# Nanobody swaps against a Micromonospora flavin reductase

A tyrosine on a helix, offering both an aromatic face and a hydroxyl group, is the landmark of this site on a flavin reductase from Micromonospora. The binder is a nanobody (VHH). All structures here are computed, and each change in binding is a prediction rather than a measurement.

Target, possibly one domain of the protein: MPRPHPGSTHVYSRPAWRCRTCGAPWPCQPAKLRLLGEYKKDRLALSMYLGTLLDVAVSEVPADSGENLLERFVSWARPPRRPRY

Starting nanobody: DVQLVESGGGLVQPGGSLRLSCAASGFTFSDYDMGWFRQAPGKEREFIGAIGWTGGSTLYAVSEKGRFTISRDNSKNTLYLQMNSLRPEDTAVYYCAAVYQPLGPLSRDKYYGYWGQGTLVTVSS

Predicted structure:
């Protein structure tokens, strides 16, 4: 029987959006590496998922943090562009 | 205690429609992404579609060809699957599943932590 994984997998907390494992702002580097690995053949799907998280985080992360949330949550996962001649 | 209970299955003629429900309890439903899967006899479990925790995004298997619609009502802790234009090959046990903070794509059954017991859909001939 599958079980929910406990917080050892670098998942986010709400409303702080910090990693429940290491305490860094989520996504932390281990979380990014895991997500890239799990979505390796579907980077568009990863970007869409991260966008849904961003939509929630913009209302929860303090506006005065000075942080570009689009770059934090989504831009790091953008698929490589196709080579152009 | 977590429970997912599917209902609404039954016998339907080809071309017909059916709406499945999945009643959730024992967890904060509005924090979970939800998916629908099915398993026909002798086949591996097949992804049908998923819906994000806010209800604002959906993902469907390509094989659905626009026949199925997933929705959720977080105020009623219920997930729905509207199935139209049913075909004999849709005959299967249909399962709802839930995941908190998925580690990978919602199209993969291995990421879901809670599963219902299933409801049988039979599409005659």
């Amino acid at each position: 029987m599958p079980r929910p994984h406990p917080g050892s997998t670098h998942v986010y907390s709400r409303p702080a959006w910090r990693c429940r494992t290491c305490g860094a702002p989520w996504p932390c580097q281990p979380a990014k590496l895991r997500l890239l690995g799990e979505y390796k053949k579907d980077r568009l799907a990863l970007s869409m998922y991260l966008g849904t998280l961003l939509d929630v985080a913009v209302s929860e992360v303090p506006a005065d943090s000075g942080e570009n949330l689009l770059e934090r949550f989504v831009s790091w996962a953008r698929p490589p562009r196709r080579p152009r001649y | 205690d977590v429970q997912l209970v599917e209902s609404g299955g039954g016998l339907v003629q080809p071309g017909g429609s059916l709406r499945l429900s999945c009643a959730a309890s024992g967890f904060t439903f509005s924090d979970y992404d939800m998916g629908w899967f099915r398993q026909a006899p002798g086949k591996e479990r097949e992804f049908i579609g998923a819906i994000g925790w806010t209800g604002g995004s959906t993902l469907y298997a390509v094989s659905e060809k626009g026949r199925f619609t997933i929705s959720r009502d977080n105020s009623k802790n219920t997930l729905y699957l509207q199935m139209n234009s049913l075909r004999p090959e849709d005959t299967a046990v249909y399962y709802c599943a839930a995941v908190y903070q998925p580690l990978g794509p919602l199209s993969r059954d291995k990421y879901y932590g809670y599963w219902g017991q299933g409801t049988l859909v039979t599409v005659s001939s």

Numbering runs sequentially along each chain, not by an antibody scheme. The landmark is target Y49, which lies against P102 in the binder's CDR3 loop. Swaps are always in the binder, and each mutant is built on and compared with the current lead, initially the starting nanobody.

## Q101P and G113N

In CDR3, Q101 rests against target V11 and Y12 and hydrogen-bonds to the Y12 backbone, while G113 has no stable contact. Swapping them for proline and asparagine is expected to reduce affinity. No reliable binding pose emerges. Proline cannot make glutamine's hydrogen bond, which may contribute.

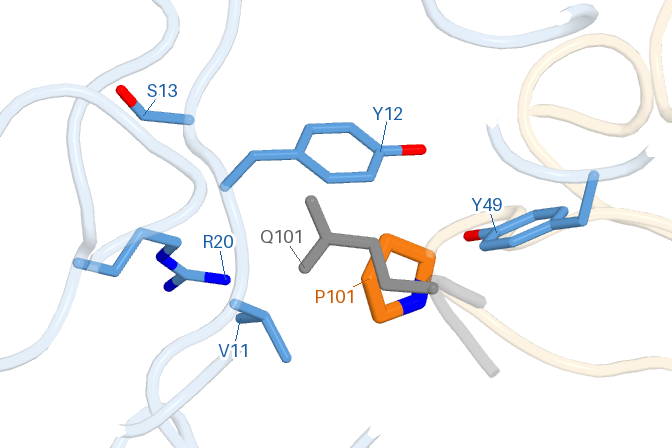
Q101P overlaid on the lead's pose near target V11 and Y12, with the old side chain gray, the new one orange and target residues blue. Throughout, dashed lines are the polar contacts of just the one model drawn; the text counts only contacts that most of the models share.

## Q101S and L103M

Here Q101 becomes serine, and L103, which touches target T9 and R34, becomes methionine. The pair is expected to reduce affinity. The mutant cannot be placed with confidence. Serine may be too short to reach the target backbone, although the flexible methionine could also be responsible.

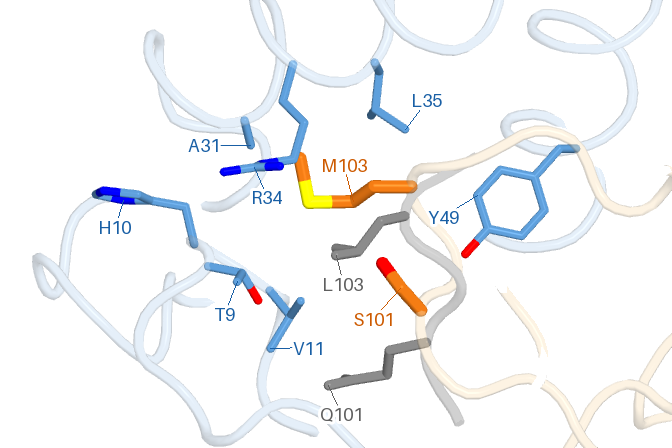
Q101S and L103M overlaid on the lead's pose near target T9, V11 and R34.

## Q101P and G113Q

Proline again replaces the glutamine bonded to target Y12, while the noncontacting G113 becomes glutamine. Reduced affinity is expected, and the starting nanobody remains the current lead. The pose is uncertain, with the missing Q101 side chain a plausible cause.

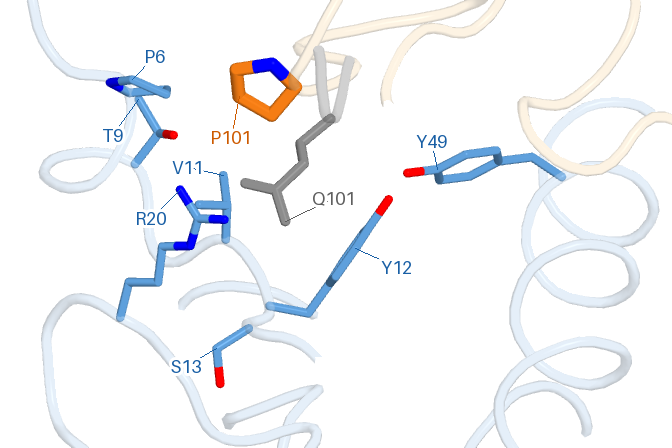
Q101P near target V11, Y12 and S13.

## T28M and G52V

Neither T28 in CDR1 nor G52 in CDR2 keeps a contact with the target. Swapping them for methionine and valine is expected to enhance affinity greatly, and this mutant becomes the current lead.

M28 makes no lasting contact, but V52 settles against target Y49 and T52. Binder D33 now touches and hydrogen-bonds to target Y49, and binder W53 gains a hydrogen bond to target Y12. Valine probably fills space that glycine leaves empty and steadies its neighbours, though it is not tested alone.

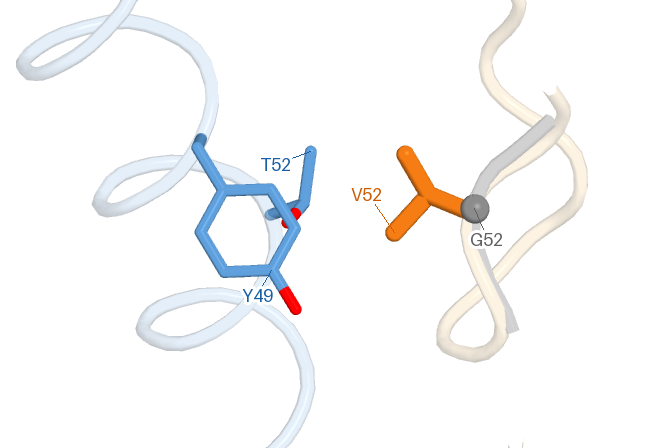
G52V beside target Y49 and T52.

## Y100R and L103V

Y100, without a regular target partner, becomes arginine, and L103, now resting on target R34, shortens to valine. A large reduction in affinity is expected. There is no dependable pose to explain it, but valine may lack the reach, and added positive charge may suit this arginine-bearing site poorly.

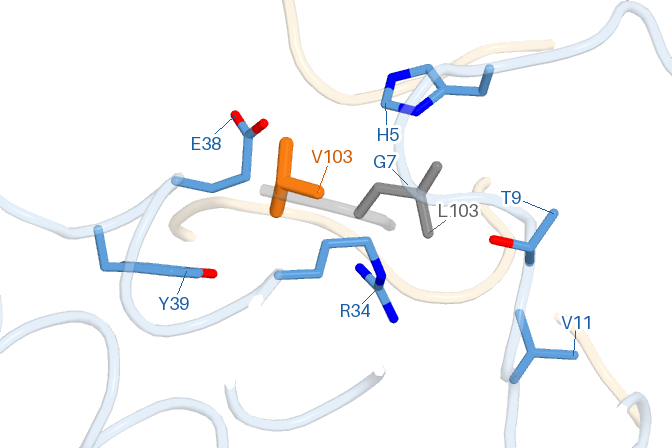
L103V near target T9, V11 and R34.

## D33Y and Y111L

D33 touches and hydrogen-bonds to target Y49, and Y111 in CDR3 does the same with target E38. Changing them to tyrosine and leucine is expected to reduce affinity sharply.

Y33 contacts target Y49, T52 and L53 and hydrogen-bonds to T52, while L111 loses hold of the target. The binder shifts, gaining contacts that include a salt bridge from its R108 to target E38. However, V52 leaves target Y49, T54 leaves target T52, and W53 loses its bond to target Y12. The new contacts apparently cannot make up for the arrangement they displace.

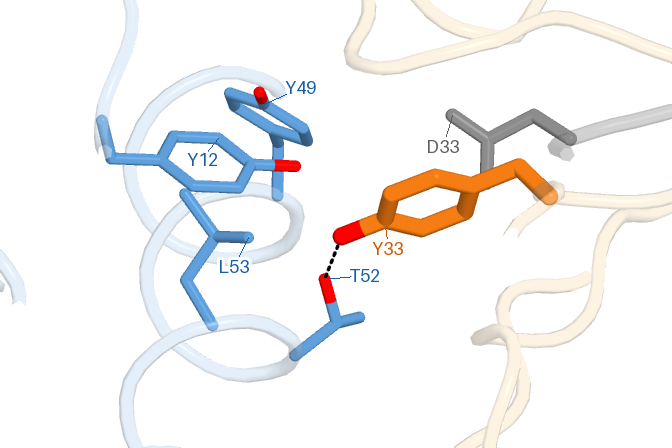
D33Y among target Y49, T52 and L53.

## Y111F and Y114F

Two CDR3 tyrosines lose their hydroxyls: Y111, which bonds to target E38, and Y114, which has no stable contact. This mutant is expected to reduce affinity greatly. Its pose is unresolved. Phenylalanine keeps the ring but cannot donate a hydrogen bond to a carboxylate, making position 111 the likelier cause.

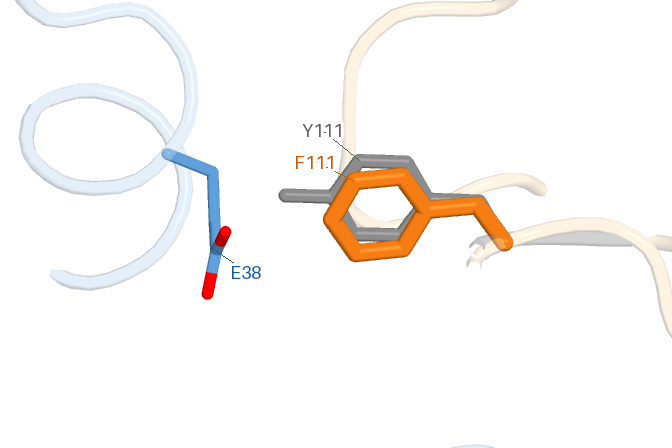
Y111F overlaid on the lead's pose beside target E38.

## D31N and L103G

D31 in CDR1 forms a salt bridge with target R14, and L103 leans on target R34. With asparagine and glycine in their places, much reduced affinity is expected. No trustworthy pose results. One swap removes a charge and the other a whole nonpolar side chain, and either loss could matter.

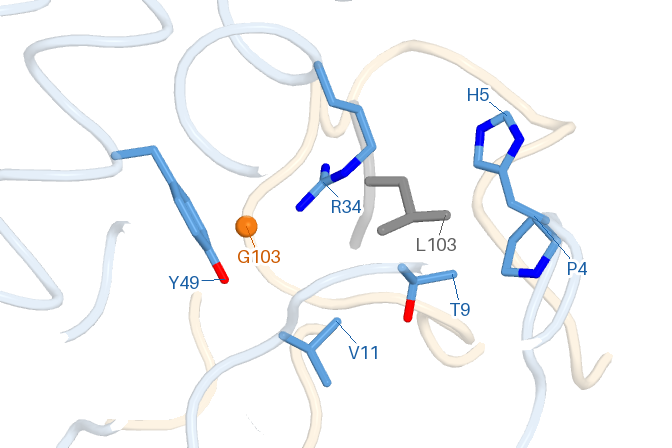
L103G overlaid on the lead's pose near target T9, V11 and R34.

## M28T and Y32F

In CDR1, M28 returns to threonine and Y32 becomes phenylalanine; neither old residue consistently touches the target. The swaps are expected to enhance affinity, and both pass into the current lead.

F32 meets target P2, while T28 stays out of contact. A less polar ring may sit more comfortably against proline. Since methionine appears dispensable, V52 also looks the likelier source of the earlier gain.

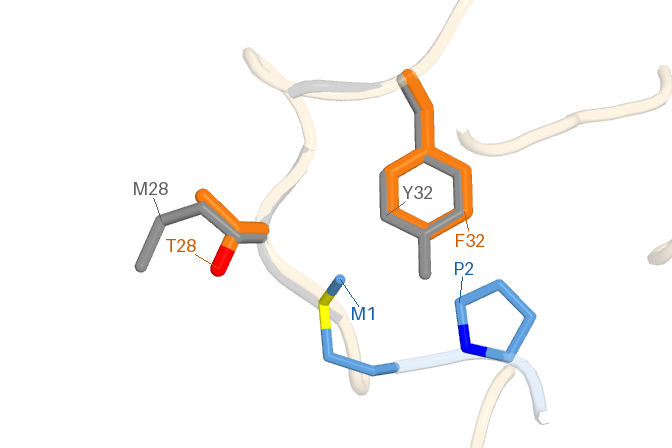
Y32F and M28T, with target M1 and P2.

## D31L and G104D

Leucine replaces D31, the salt-bridge partner of target R14, and aspartate replaces G104, whose backbone hydrogen-bonds to target Y39. Together they are expected to reduce affinity severely. The binder's placement is uncertain. Leucine cannot pair with arginine's charge, and position 104 may have little room for an acidic side chain.

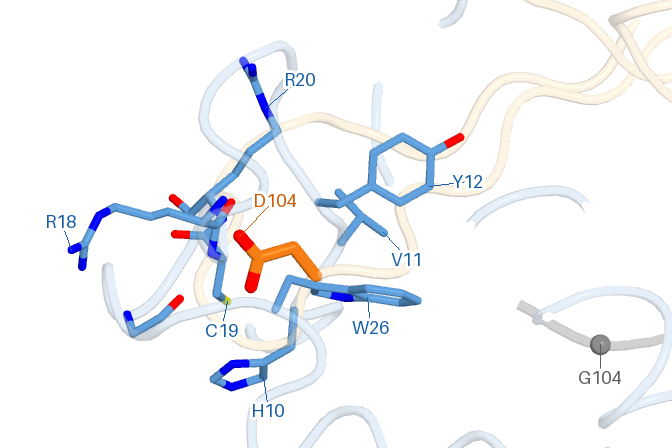
G104D overlaid on the lead's pose, with target V11, Y12 and R20.

## V52N and Q101P

V52, lying against target Y49 and T52, becomes asparagine, while Q101, on target V11 and Y12, becomes proline. The expected result is a steep reduction in affinity. No convincing pose is found, perhaps because nonpolar packing on the helix and a hydrogen bond to the loop are disturbed at once.

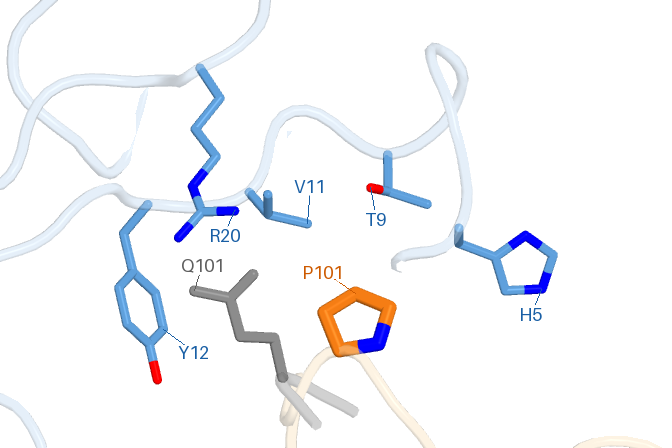
Q101P near target T9, V11 and Y12.

## S107Y and G113Q

S107 and G113, both in CDR3 and without lasting target contacts, become tyrosine and glutamine. This combination is expected to enhance affinity and becomes the current lead.

Y107 lies against target D42 and hydrogen-bonds to it, while Q113 finds no regular partner. Binder G104 loses its bond to target Y39, and P105 its contact with target E38. Tyrosine's longer reach to an acidic residue plausibly outweighs these losses, though an indirect contribution from Q113 remains possible.

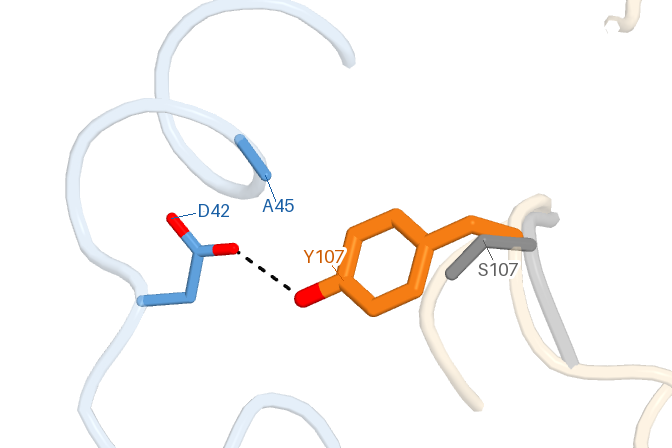
S107Y beside target D42 and A45.

## T54S and Q101P

T54 in CDR2 sits against target T52, L53 and V56, and Q101 holds target V11 and Y12. Swapping in serine and proline is expected to reduce affinity greatly.

The pose moves, bringing binder Y100 against target Y12. S54 has no stable contact, and P101 keeps only target V11. Losing threonine's methyl group and glutamine's hydrogen bond probably loosens two parts of the interface.

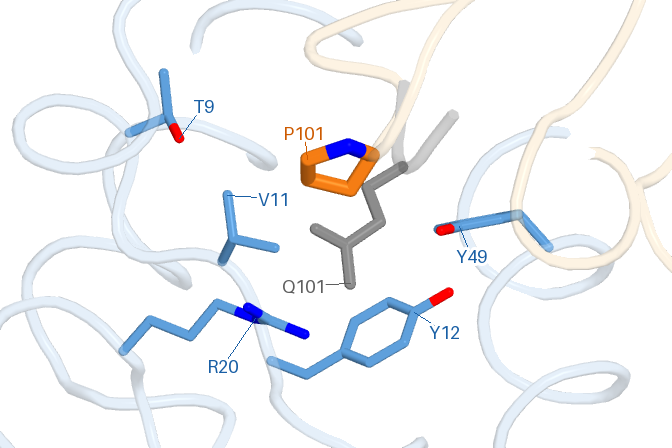
Q101P with target V11, Y12 and Y49.

## G104E and Y111H

G104, now just grazing target E38 and Y39, becomes glutamate, and Y111, bonded to target E38, becomes histidine. Strongly reduced affinity is expected. Without a reliable pose the cause is unclear, but glutamate could repel E38, and the shorter histidine may fail to reach it.

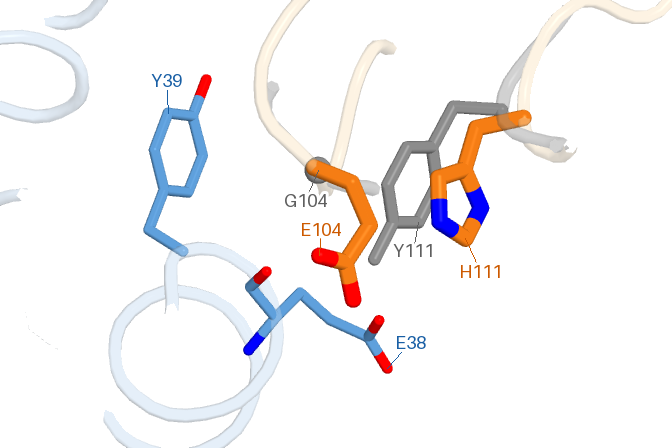
G104E and Y111H overlaid on the lead's pose beside target E38 and Y39.

## V52N and P105I

Asparagine replaces V52, which contacts target Y49 and T52, and isoleucine replaces P105, which rests on target Y39. These swaps are expected to reduce affinity by a wide margin. The bound arrangement is undetermined. A polar amide may suit valine's niche poorly, and removing proline may loosen CDR3.

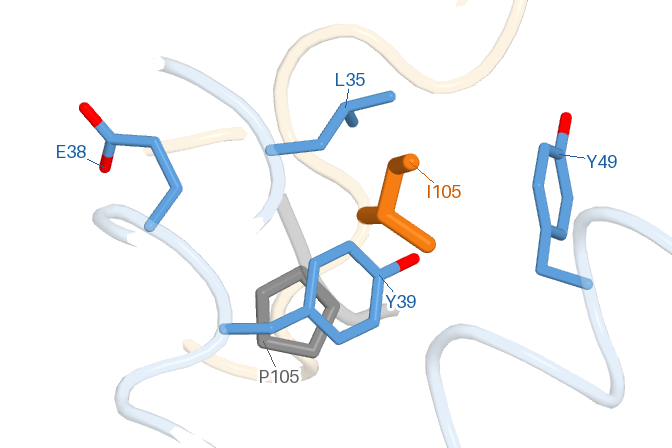
P105I overlaid on the lead's pose near target L35, E38 and Y39.

## F32Y and V52M

F32, which has no persistent contact in the current lead, returns to tyrosine, and V52, on target Y49 and T52, becomes methionine. The mutant is expected to reduce affinity.

M52 keeps both of valine's partners, but binder D33 loses its packing and hydrogen bond with target Y49, and L103 leaves target T9. The longer methionine may crowd D33 away, although the restored hydroxyl at 32 could share the blame.

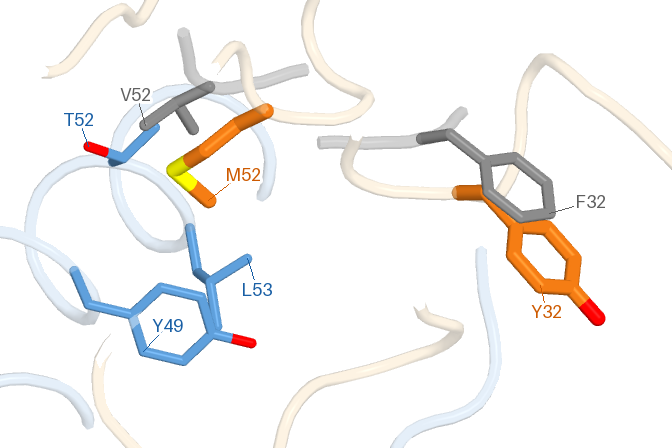
V52M and F32Y, with target Y49, T52 and L53.

## V52I and P105N

V52, against target Y49 and T52, grows by one carbon to isoleucine, while P105, against target Y39, becomes asparagine. A large reduction in affinity is expected, so the current lead stands. No clear pose emerges to separate possible crowding at 52 from the loss of proline's rigid ring.

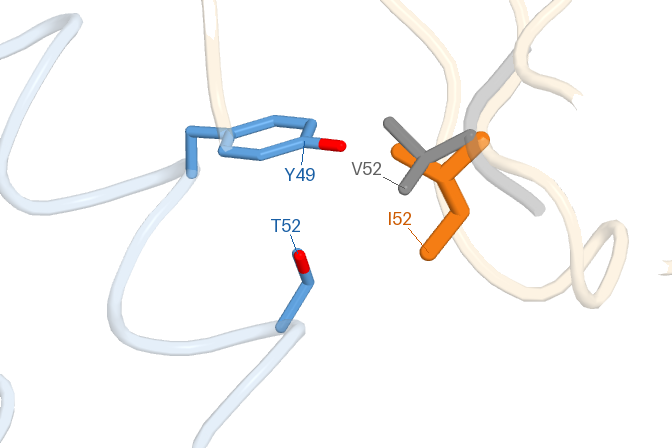
V52I overlaid on the lead's pose beside target Y49 and T52.

## Y32F, G52V, S107Y and G113Q together

The best design overall is the lead formed by S107Y and G113Q, which also inherits G52V and Y32F. Relative to the start, these swaps are expected to enhance affinity greatly, and the interface is predicted with confidence.

Final nanobody: DVQLVESGGGLVQPGGSLRLSCAASGFTFSDFDMGWFRQAPGKEREFIGAIVWTGGSTLYAVSEKGRFTISRDNSKNTLYLQMNSLRPEDTAVYYCAAVYQPLGPLYRDKYYQYWGQGTLVTVSS

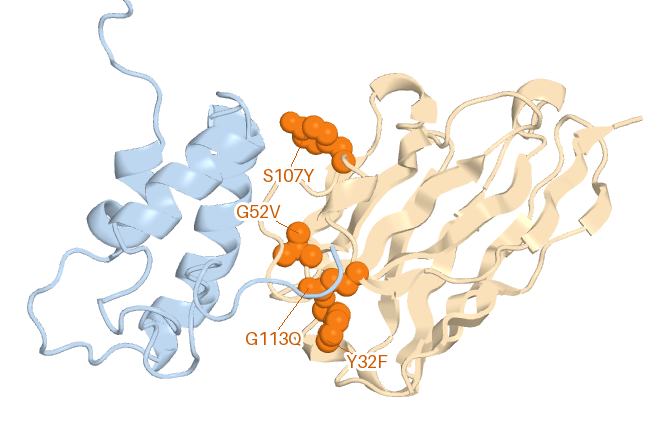
The whole final complex, with the target pale blue, the binder pale orange and the side chains that differ from the start as orange spheres.

## What this target wants from a binder

The predictions favor surrounding target Y49 with a compact valine at binder position 52, a hydrogen-bonding aspartate at 33, and nonpolar P102 and L106. Alongside, binder W53 and T54 cover target L53 and V56, while W53 and Q101 both hydrogen-bond to target Y12. Tyrosines at 107 and 111 supply hydroxyls to the target's acidic D42 and E38. Leucine at 103 and proline at 105 complete the packing against target T9 and Y39.

The predictions disfavor polar or longer side chains at 52, proline or serine at 101, smaller residues at 103, acids at 104, and replacing P105 or Y111. Keeping D31 also looks prudent, although its salt bridge is not among the final contacts. Because every mutant carries two swaps, these preferences for single positions remain inferences.